# Fitting a nanobody to a YciI family protein

A tryptophan sits on a strand of our target, a YciI family protein, with three side chains of a nanobody gathered against it. Every structure and binding effect here is a computed prediction, and none is measured.

Target: MSKTYLLQYTYGDGDRMVVLEEHKAYMRELVERRVNVVAGAYGPDETPGAVFVLRAGSPDEVAALSDADPFHSGGFVAERWITEFIPMSGELVEQVKG

Starting nanobody: QVQLVESGGGSVQAGGSLRLSCAASGNTSSIALYGWFRQAPGKEREGVAALRVSNGGTYYADSVKGRFTVSLDNAKNTVYLQMNSLKPEDTALYYCAAATYLYSRDFLKESAYNYWGQGTQVTVSA

In silico complex, binder last:
Amino acid sequence: MSKTYLLQYTYGDGDRMVVLEEHKAYMRELVERRVNVVAGAYGPDETPGAVFVLRAGSPDEVAALSDADPFHSGGFVAERWITEFIPMSGELVEQVKG
Amino acid sequence: QVQLVESGGGSVQAGGSLRLSCAASGNTSSIALYGWFRQAPGKEREGVAALRVSNGGTYYADSVKGRFTVSLDNAKNTVYLQMNSLKPEDTALYYCAAATYLYSRDFLKESAYNYWGQGTQVTVSA
């Protein structure tokens, strides 16, 4: 059964904007596959990074999805965390559930 | 997609030193975490030391703090375990491990790692 995960990036020093359009296209593909629930970048005053709420069967599956992300395959992600996320409350709980 | 090969094991008298090496190959640029584990006969495999690649942070089991040092030569994709002041209870098969993402805050747990070497034997005689 599908579960919900947080994939969190810390970006490195490279200019990830060189693959931004490819990354956006990949993320839209994942929306169409009902994998990408919501994604966002950290604000401009934070350490550069992002969080992606993804549906997947395992953290290794999330890692494989991340491996195919142009931001990661292009070498722009310095570190990534993958954590199972159990939606419990909020306006969008049912949409976020795996 | 990541292969790990340990070396440097052997026999040594108590009080002696050994340096283990772990050569990583494959998609090594994605490695976020290296770990060293050991398994003594009849015991569960336990975490010994870990190194977080992004910041060079190191983590040690209490039983080896001050005696063991983990380090990384990133240019050679090789992680080392320097073992000083060895004791008979350090006798074990030592494994190198790696992860391409961070999953657990406890870097000395097996579940934090998804690639493993075959192990190298360390034997410490009294």

Numbering runs sequentially along each chain and follows no antibody scheme. The binder's CDR3 loop surrounds that tryptophan, Trp81, with Leu102, Arg105 and Phe107. Binder Thr100 and Leu102 form backbone hydrogen bonds with the same strand, while binder Tyr101 and Tyr103 reach a nearby helix. From CDR2, Arg52 and Ser54 meet target Glu79.

Each trial makes replacements in the incumbent, the best binder design so far.

## Trial 1

Problem: With threonine in place of Arg52 and alanine in place of Ser104, would the binder lose grip?

Solution: Yes, its predicted grip loosens sharply, and no reliable pose emerges. Ser104 only grazes target Trp81, so the likelier cost is Arg52's salt bridge to target Glu79, which neutral threonine cannot form.

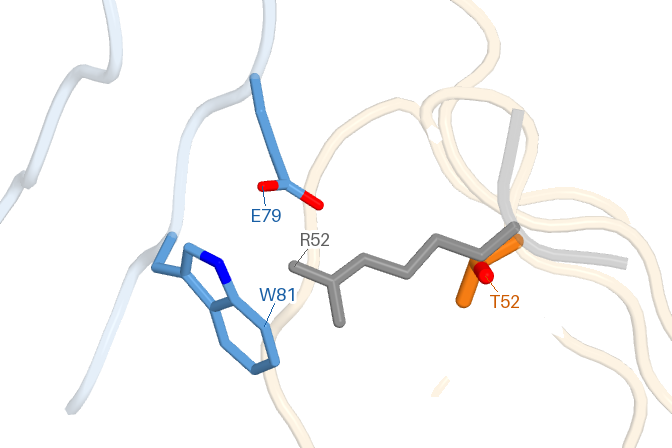
Threonine (orange) in place of Arg52 (gray), with target Glu79 and Trp81 (blue). The close-ups each come from a single predicted structure, whose polar contacts are dashed; the text counts only contacts that most of the models share.

## Trial 2

Problem: Is a variant with tryptophan in place of Thr100 and leucine in place of Arg105 worse than the incumbent?

Solution: Yes, it is predicted to bind far worse, and its placement is uncertain. Tryptophan may crowd the backbone hydrogen bond to target Arg80, while leucine may not reproduce arginine's packing against target Trp81.

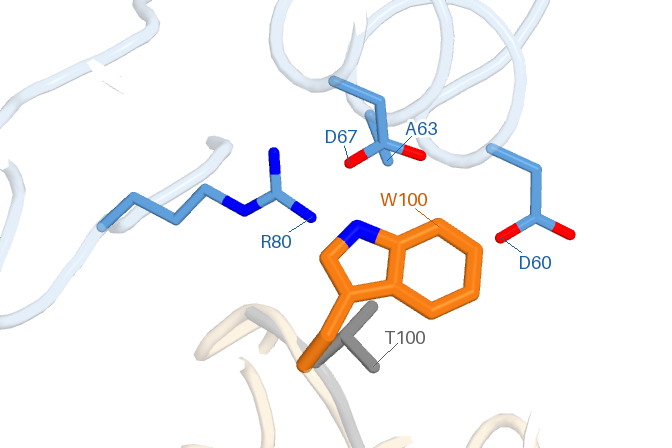
Tryptophan in place of Thr100, overlaid on the incumbent's pose, with target Asp60, Ala63, Asp67 and Arg80.

## Trial 3

Problem: Can a variant with glutamine in place of Arg52 and proline in place of Ser54 out-bind the incumbent?

Solution: No, it is predicted to fall far short, without a dependable pose. The side chains that give target Glu79 a salt bridge and a hydrogen bond both go, and proline may also distort CDR2.

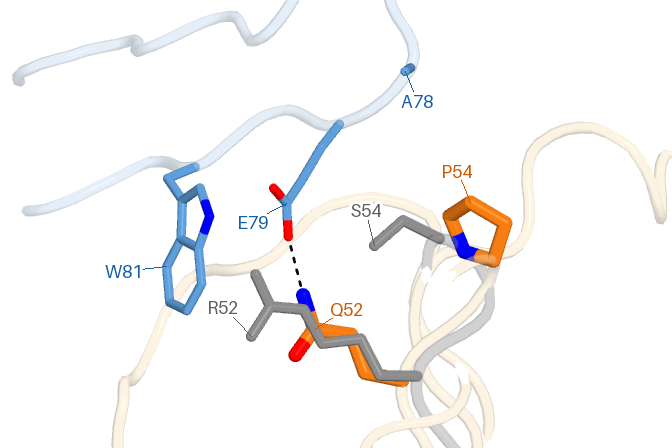
Glutamine in place of Arg52 and proline in place of Ser54, with target Ala78, Glu79 and Trp81.

## Trial 4

Problem: Would lysine in place of Arg52 and valine in place of Leu102 leave binding unaffected?

Solution: No, computed binding drops steeply, leaving no trustworthy pose. Leu102 lies against target Glu79 and Trp81 and pairs its backbone with target Arg80 and Ile82. Shorter valine may underfill that space, and lysine keeps arginine's charge without its shape.

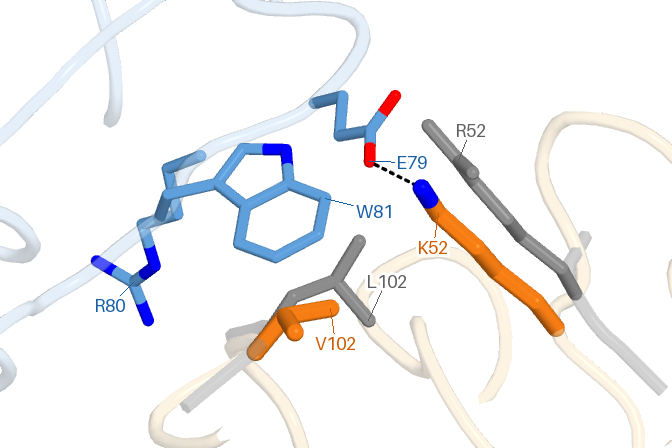
Valine in place of Leu102 and lysine in place of Arg52, with target Glu79, Arg80 and Trp81.

## Trial 5

Problem: With threonine in place of Ser30 and lysine in place of Arg52, does the binder hold on any differently?

Solution: Yes, its predicted hold weakens. Position 30, in CDR1, still brushes target His72, and lysine retains the salt bridge to target Glu79. The contacts leave the loss unexplained, though arginine's flat, branched tip may pair better with a carboxylate.

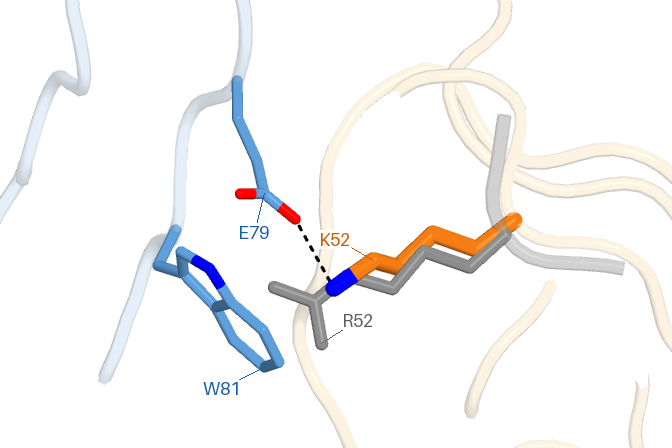
Lysine in place of Arg52, with target Glu79 and Trp81.

## Trial 6

Problem: Would threonine in place of Ser30 and asparagine in place of Arg52 loosen the binder's grip?

Solution: Yes, the modelled grip loosens. The faint touch on target His72 fades, and the salt bridge to target Glu79 becomes a hydrogen bond, probably a poorer substitute without the positive charge.

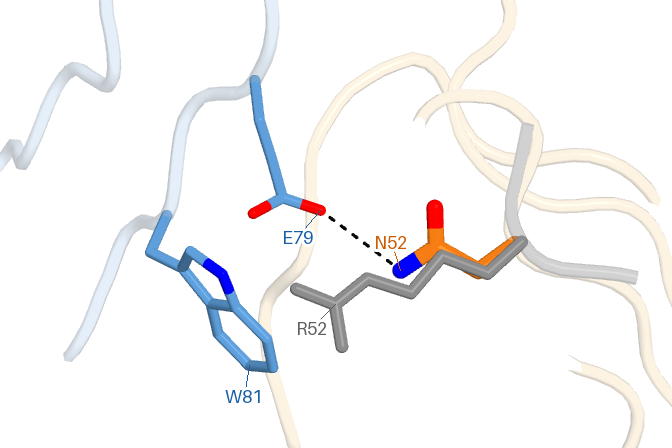
Asparagine in place of Arg52, with target Glu79 and Trp81.

## Trial 7

Problem: Is binding worse with glutamine in place of Tyr103 and tyrosine in place of Arg105?

Solution: Yes, predicted binding is much worse, and the variant cannot be placed reliably. The original residues rest on target Pro59 and Trp81 respectively, and disturbing either could be responsible.

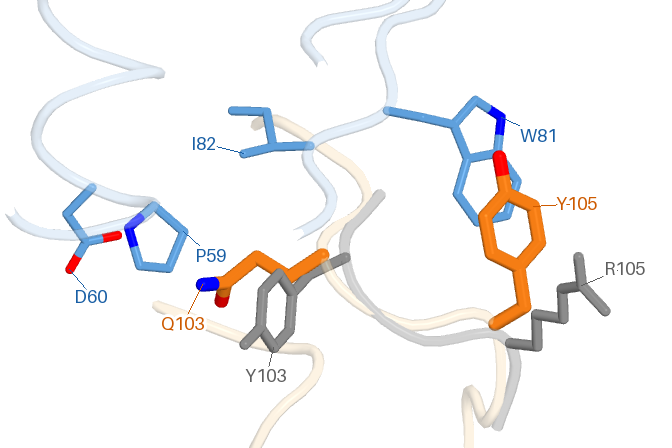
Glutamine in place of Tyr103 and tyrosine in place of Arg105, overlaid on the incumbent's pose, with target Pro59 and Trp81.

## Trial 8

Problem: Can a design with phenylalanine in place of Arg52 and glutamate in place of Tyr101 beat the incumbent?

Solution: No, it falls far short in the prediction, with no convincing pose. Tyr101 nestles among target Pro59, Ala63, Arg80 and Ile82 and hydrogen-bonds to target Asp60. Glutamate lacks the ring and may repel that aspartate, while phenylalanine cannot supply Arg52's salt bridge.

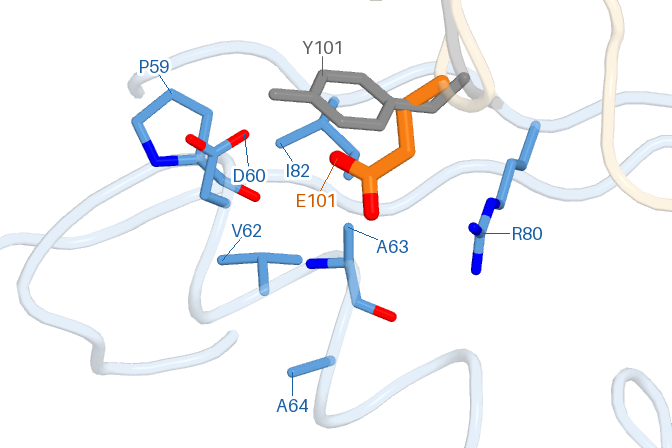
Glutamate in place of Tyr101, overlaid on the incumbent's pose, with target Pro59, Asp60, Ala63, Arg80 and Ile82.

## Trial 9

Problem: Is it true that asparagine in place of Arg52 and valine in place of Ser104 leave binding unaffected?

Solution: No, predicted binding drops. Valine skims target Trp81 just as serine does, but asparagine hardly reaches target Glu79, which again suggests that the missing salt bridge matters.

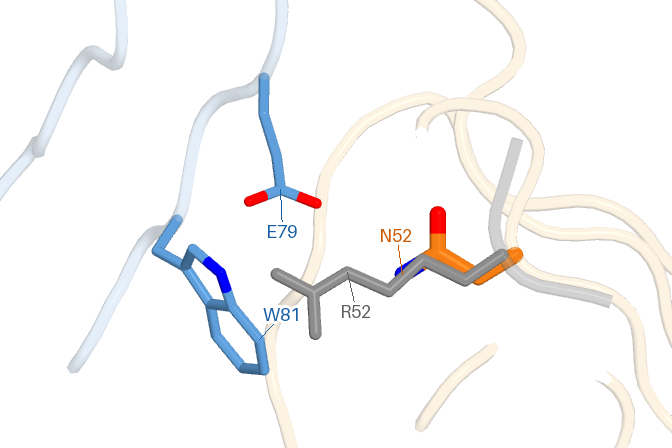
Asparagine in place of Arg52, with target Glu79 and Trp81.

## Trial 10

Problem: If we put asparagine in place of Tyr101 and arginine in place of Tyr103, does the hold change?

Solution: Yes, the computed hold weakens greatly, and the pose becomes uncertain. Both rings that lean on target Pro59 disappear, and asparagine is probably too small to span helix and strand as Tyr101 does.

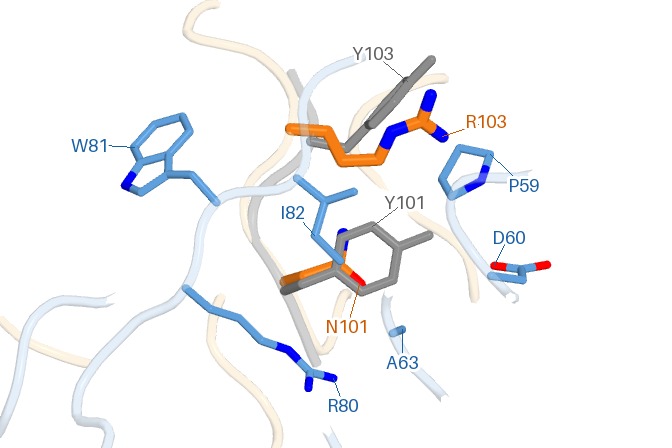
Asparagine in place of Tyr101 and arginine in place of Tyr103, with target Pro59, Asp60, Arg80 and Ile82.

## Trial 11

Problem: With leucine in place of Ser54 and threonine in place of Tyr103, would the binder lose grip?

Solution: No, its predicted grip tightens, and this variant becomes the incumbent. Leucine trades serine's hydrogen bond for packing against target Glu79. Threonine gives up target Pro59 and lightly touches target Trp81 and Ile82. Leucine may cover more surface, or threonine may let CDR3 settle, but neither effect is isolated.

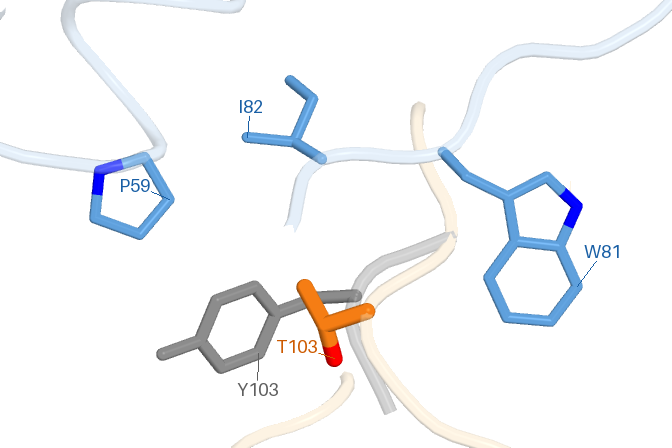
Threonine in place of Tyr103, with target Pro59, Trp81 and Ile82.

## Trial 12

Problem: Is a variant with leucine in place of Lys109 and glutamine in place of Ala112 worse than the new incumbent?

Solution: No, it is predicted to bind better, and both replacements carry forward. Neither CDR3 position has a lasting target contact before or after, and the incumbent's hydrogen bond from binder Asn114 to target Asp60 is lost. The contacts do not explain this gain.

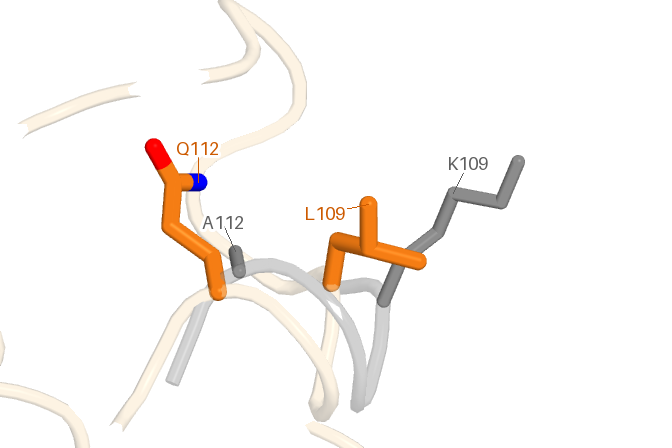
Leucine in place of Lys109 and glutamine in place of Ala112, with no target residue near enough to draw.

## Trial 13

Problem: Can a variant with glutamate in place of Thr100 and tryptophan in place of Tyr101 out-bind the incumbent?

Solution: No, its computed binding falls far short. Position 100 loses its backbone hydrogen bond and merely grazes target Arg80. Tryptophan still meets target Ala63, Arg80 and Ile82 but misses target Pro59 and the bond to Asp60, so a larger ring may not fit as tyrosine does.

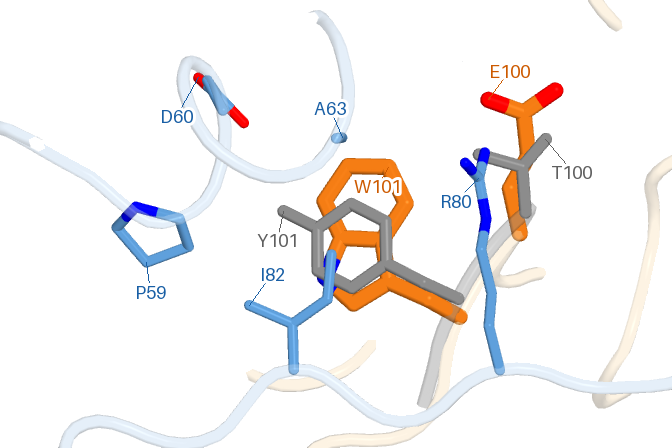
Tryptophan in place of Tyr101 and glutamate in place of Thr100, with target Pro59, Asp60, Ala63, Arg80 and Ile82.

## Trial 14

Problem: Would lysine in place of Arg52 and threonine in place of Phe107 leave binding as it is?

Solution: No, binding is expected to drop. Lysine scarcely reaches target Glu79 here, and binder Leu54 loses its packing there too. Threonine, presumably too short, fails to keep phenylalanine's contact with target Trp81.

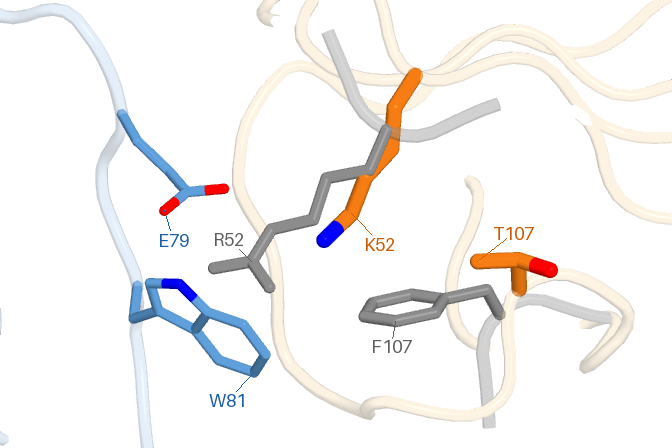
Lysine in place of Arg52 and threonine in place of Phe107, with target Glu79 and Trp81.

## Trial 15

Problem: With lysine in place of Arg52 and phenylalanine in place of Leu102, does the binder hold on differently?

Solution: Yes, its modelled hold is far weaker. Yet both positions keep their interactions, and binder Leu54 gains packing against target Ala78, so the contacts offer no explanation. Phenylalanine may fit awkwardly, compounding any cost of lysine.

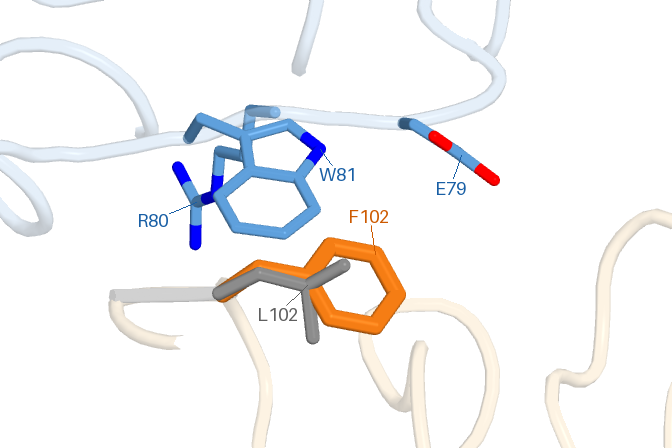
Phenylalanine in place of Leu102, with target Glu79, Arg80 and Trp81.

## Trial 16

Problem: Would glutamate in place of Tyr101 and tryptophan in place of Leu102 loosen the grip?

Solution: Yes, the predicted grip loosens severely, and no credible pose remains. Glutamate would bring negative charge toward target Asp60, while bulky tryptophan may disrupt backbone pairing with target Arg80 and Ile82.

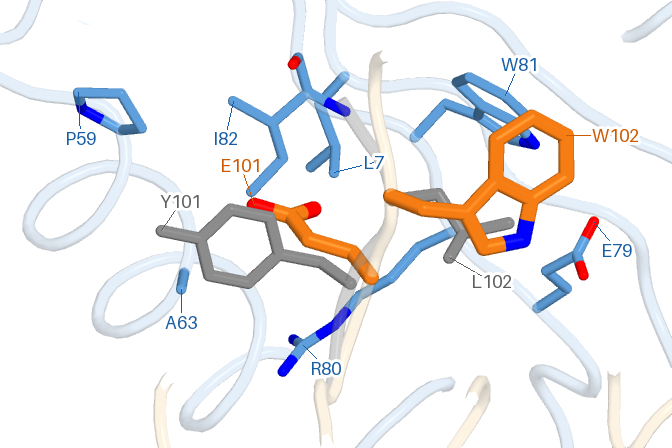
Tryptophan in place of Leu102 and glutamate in place of Tyr101, overlaid on the incumbent's pose, with target Pro59, Glu79, Arg80, Trp81 and Ile82.

## Trial 17

Problem: Is binding worse with proline in place of Ala32 and glutamate in place of Leu54?

Solution: Yes, computed binding is far worse. In CDR1, proline turns a glancing contact with target Glu79 into packing. The new glutamate also lies against Glu79, bringing two negative charges together. Repulsion is the likely cost, although proline could strain its loop.

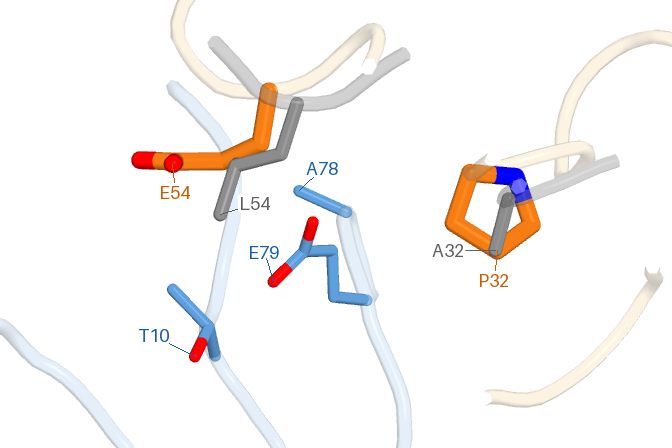
Glutamate in place of Leu54 and proline in place of Ala32, with target Thr10, Ala78 and Glu79.

## What this target wants

The best design comes from trial 12. It carries leucine in place of Ser54, threonine in place of Tyr103, leucine in place of Lys109 and glutamine in place of Ala112. It is predicted to bind far better than the start, with moderate confidence in the modelled interface.

Final nanobody: QVQLVESGGGSVQAGGSLRLSCAASGNTSSIALYGWFRQAPGKEREGVAALRVLNGGTYYADSVKGRFTVSLDNAKNTVYLQMNSLKPEDTALYYCAAATYLTSRDFLLESQYNYWGQGTQVTVSA

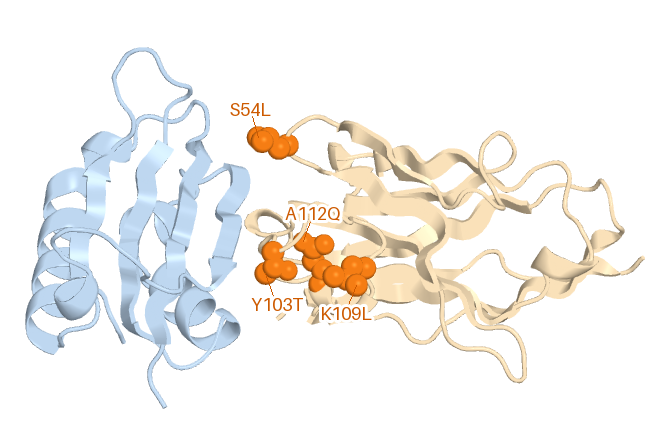
The final complex, with the target pale blue, the binder pale orange and side chains that differ from the start as orange spheres.

The predictions favor a CDR3 that pairs with the target's strand through Thr100 and Leu102. They favor tyrosine at 101, packing between helix and strand while bonding to target Asp60, and a leucine-sized side chain at 102. Binder Arg105 and Phe107 supply long or aromatic side chains against target Trp81.

At target Glu79, they favor arginine at binder position 52 for the salt bridge and an uncharged side chain, such as leucine, at 54. Binder position 103 needs no ring, and positions 109 and 112 suggest that residues outside the interface deserve attention too.

Because replacements come in pairs, each preference is an inference. With that caution, the predictions argue against replacing Arg52, even with lysine, resizing Tyr101 or Leu102, thinning the cover on target Trp81, or placing acidic side chains beside target Asp60 or Glu79.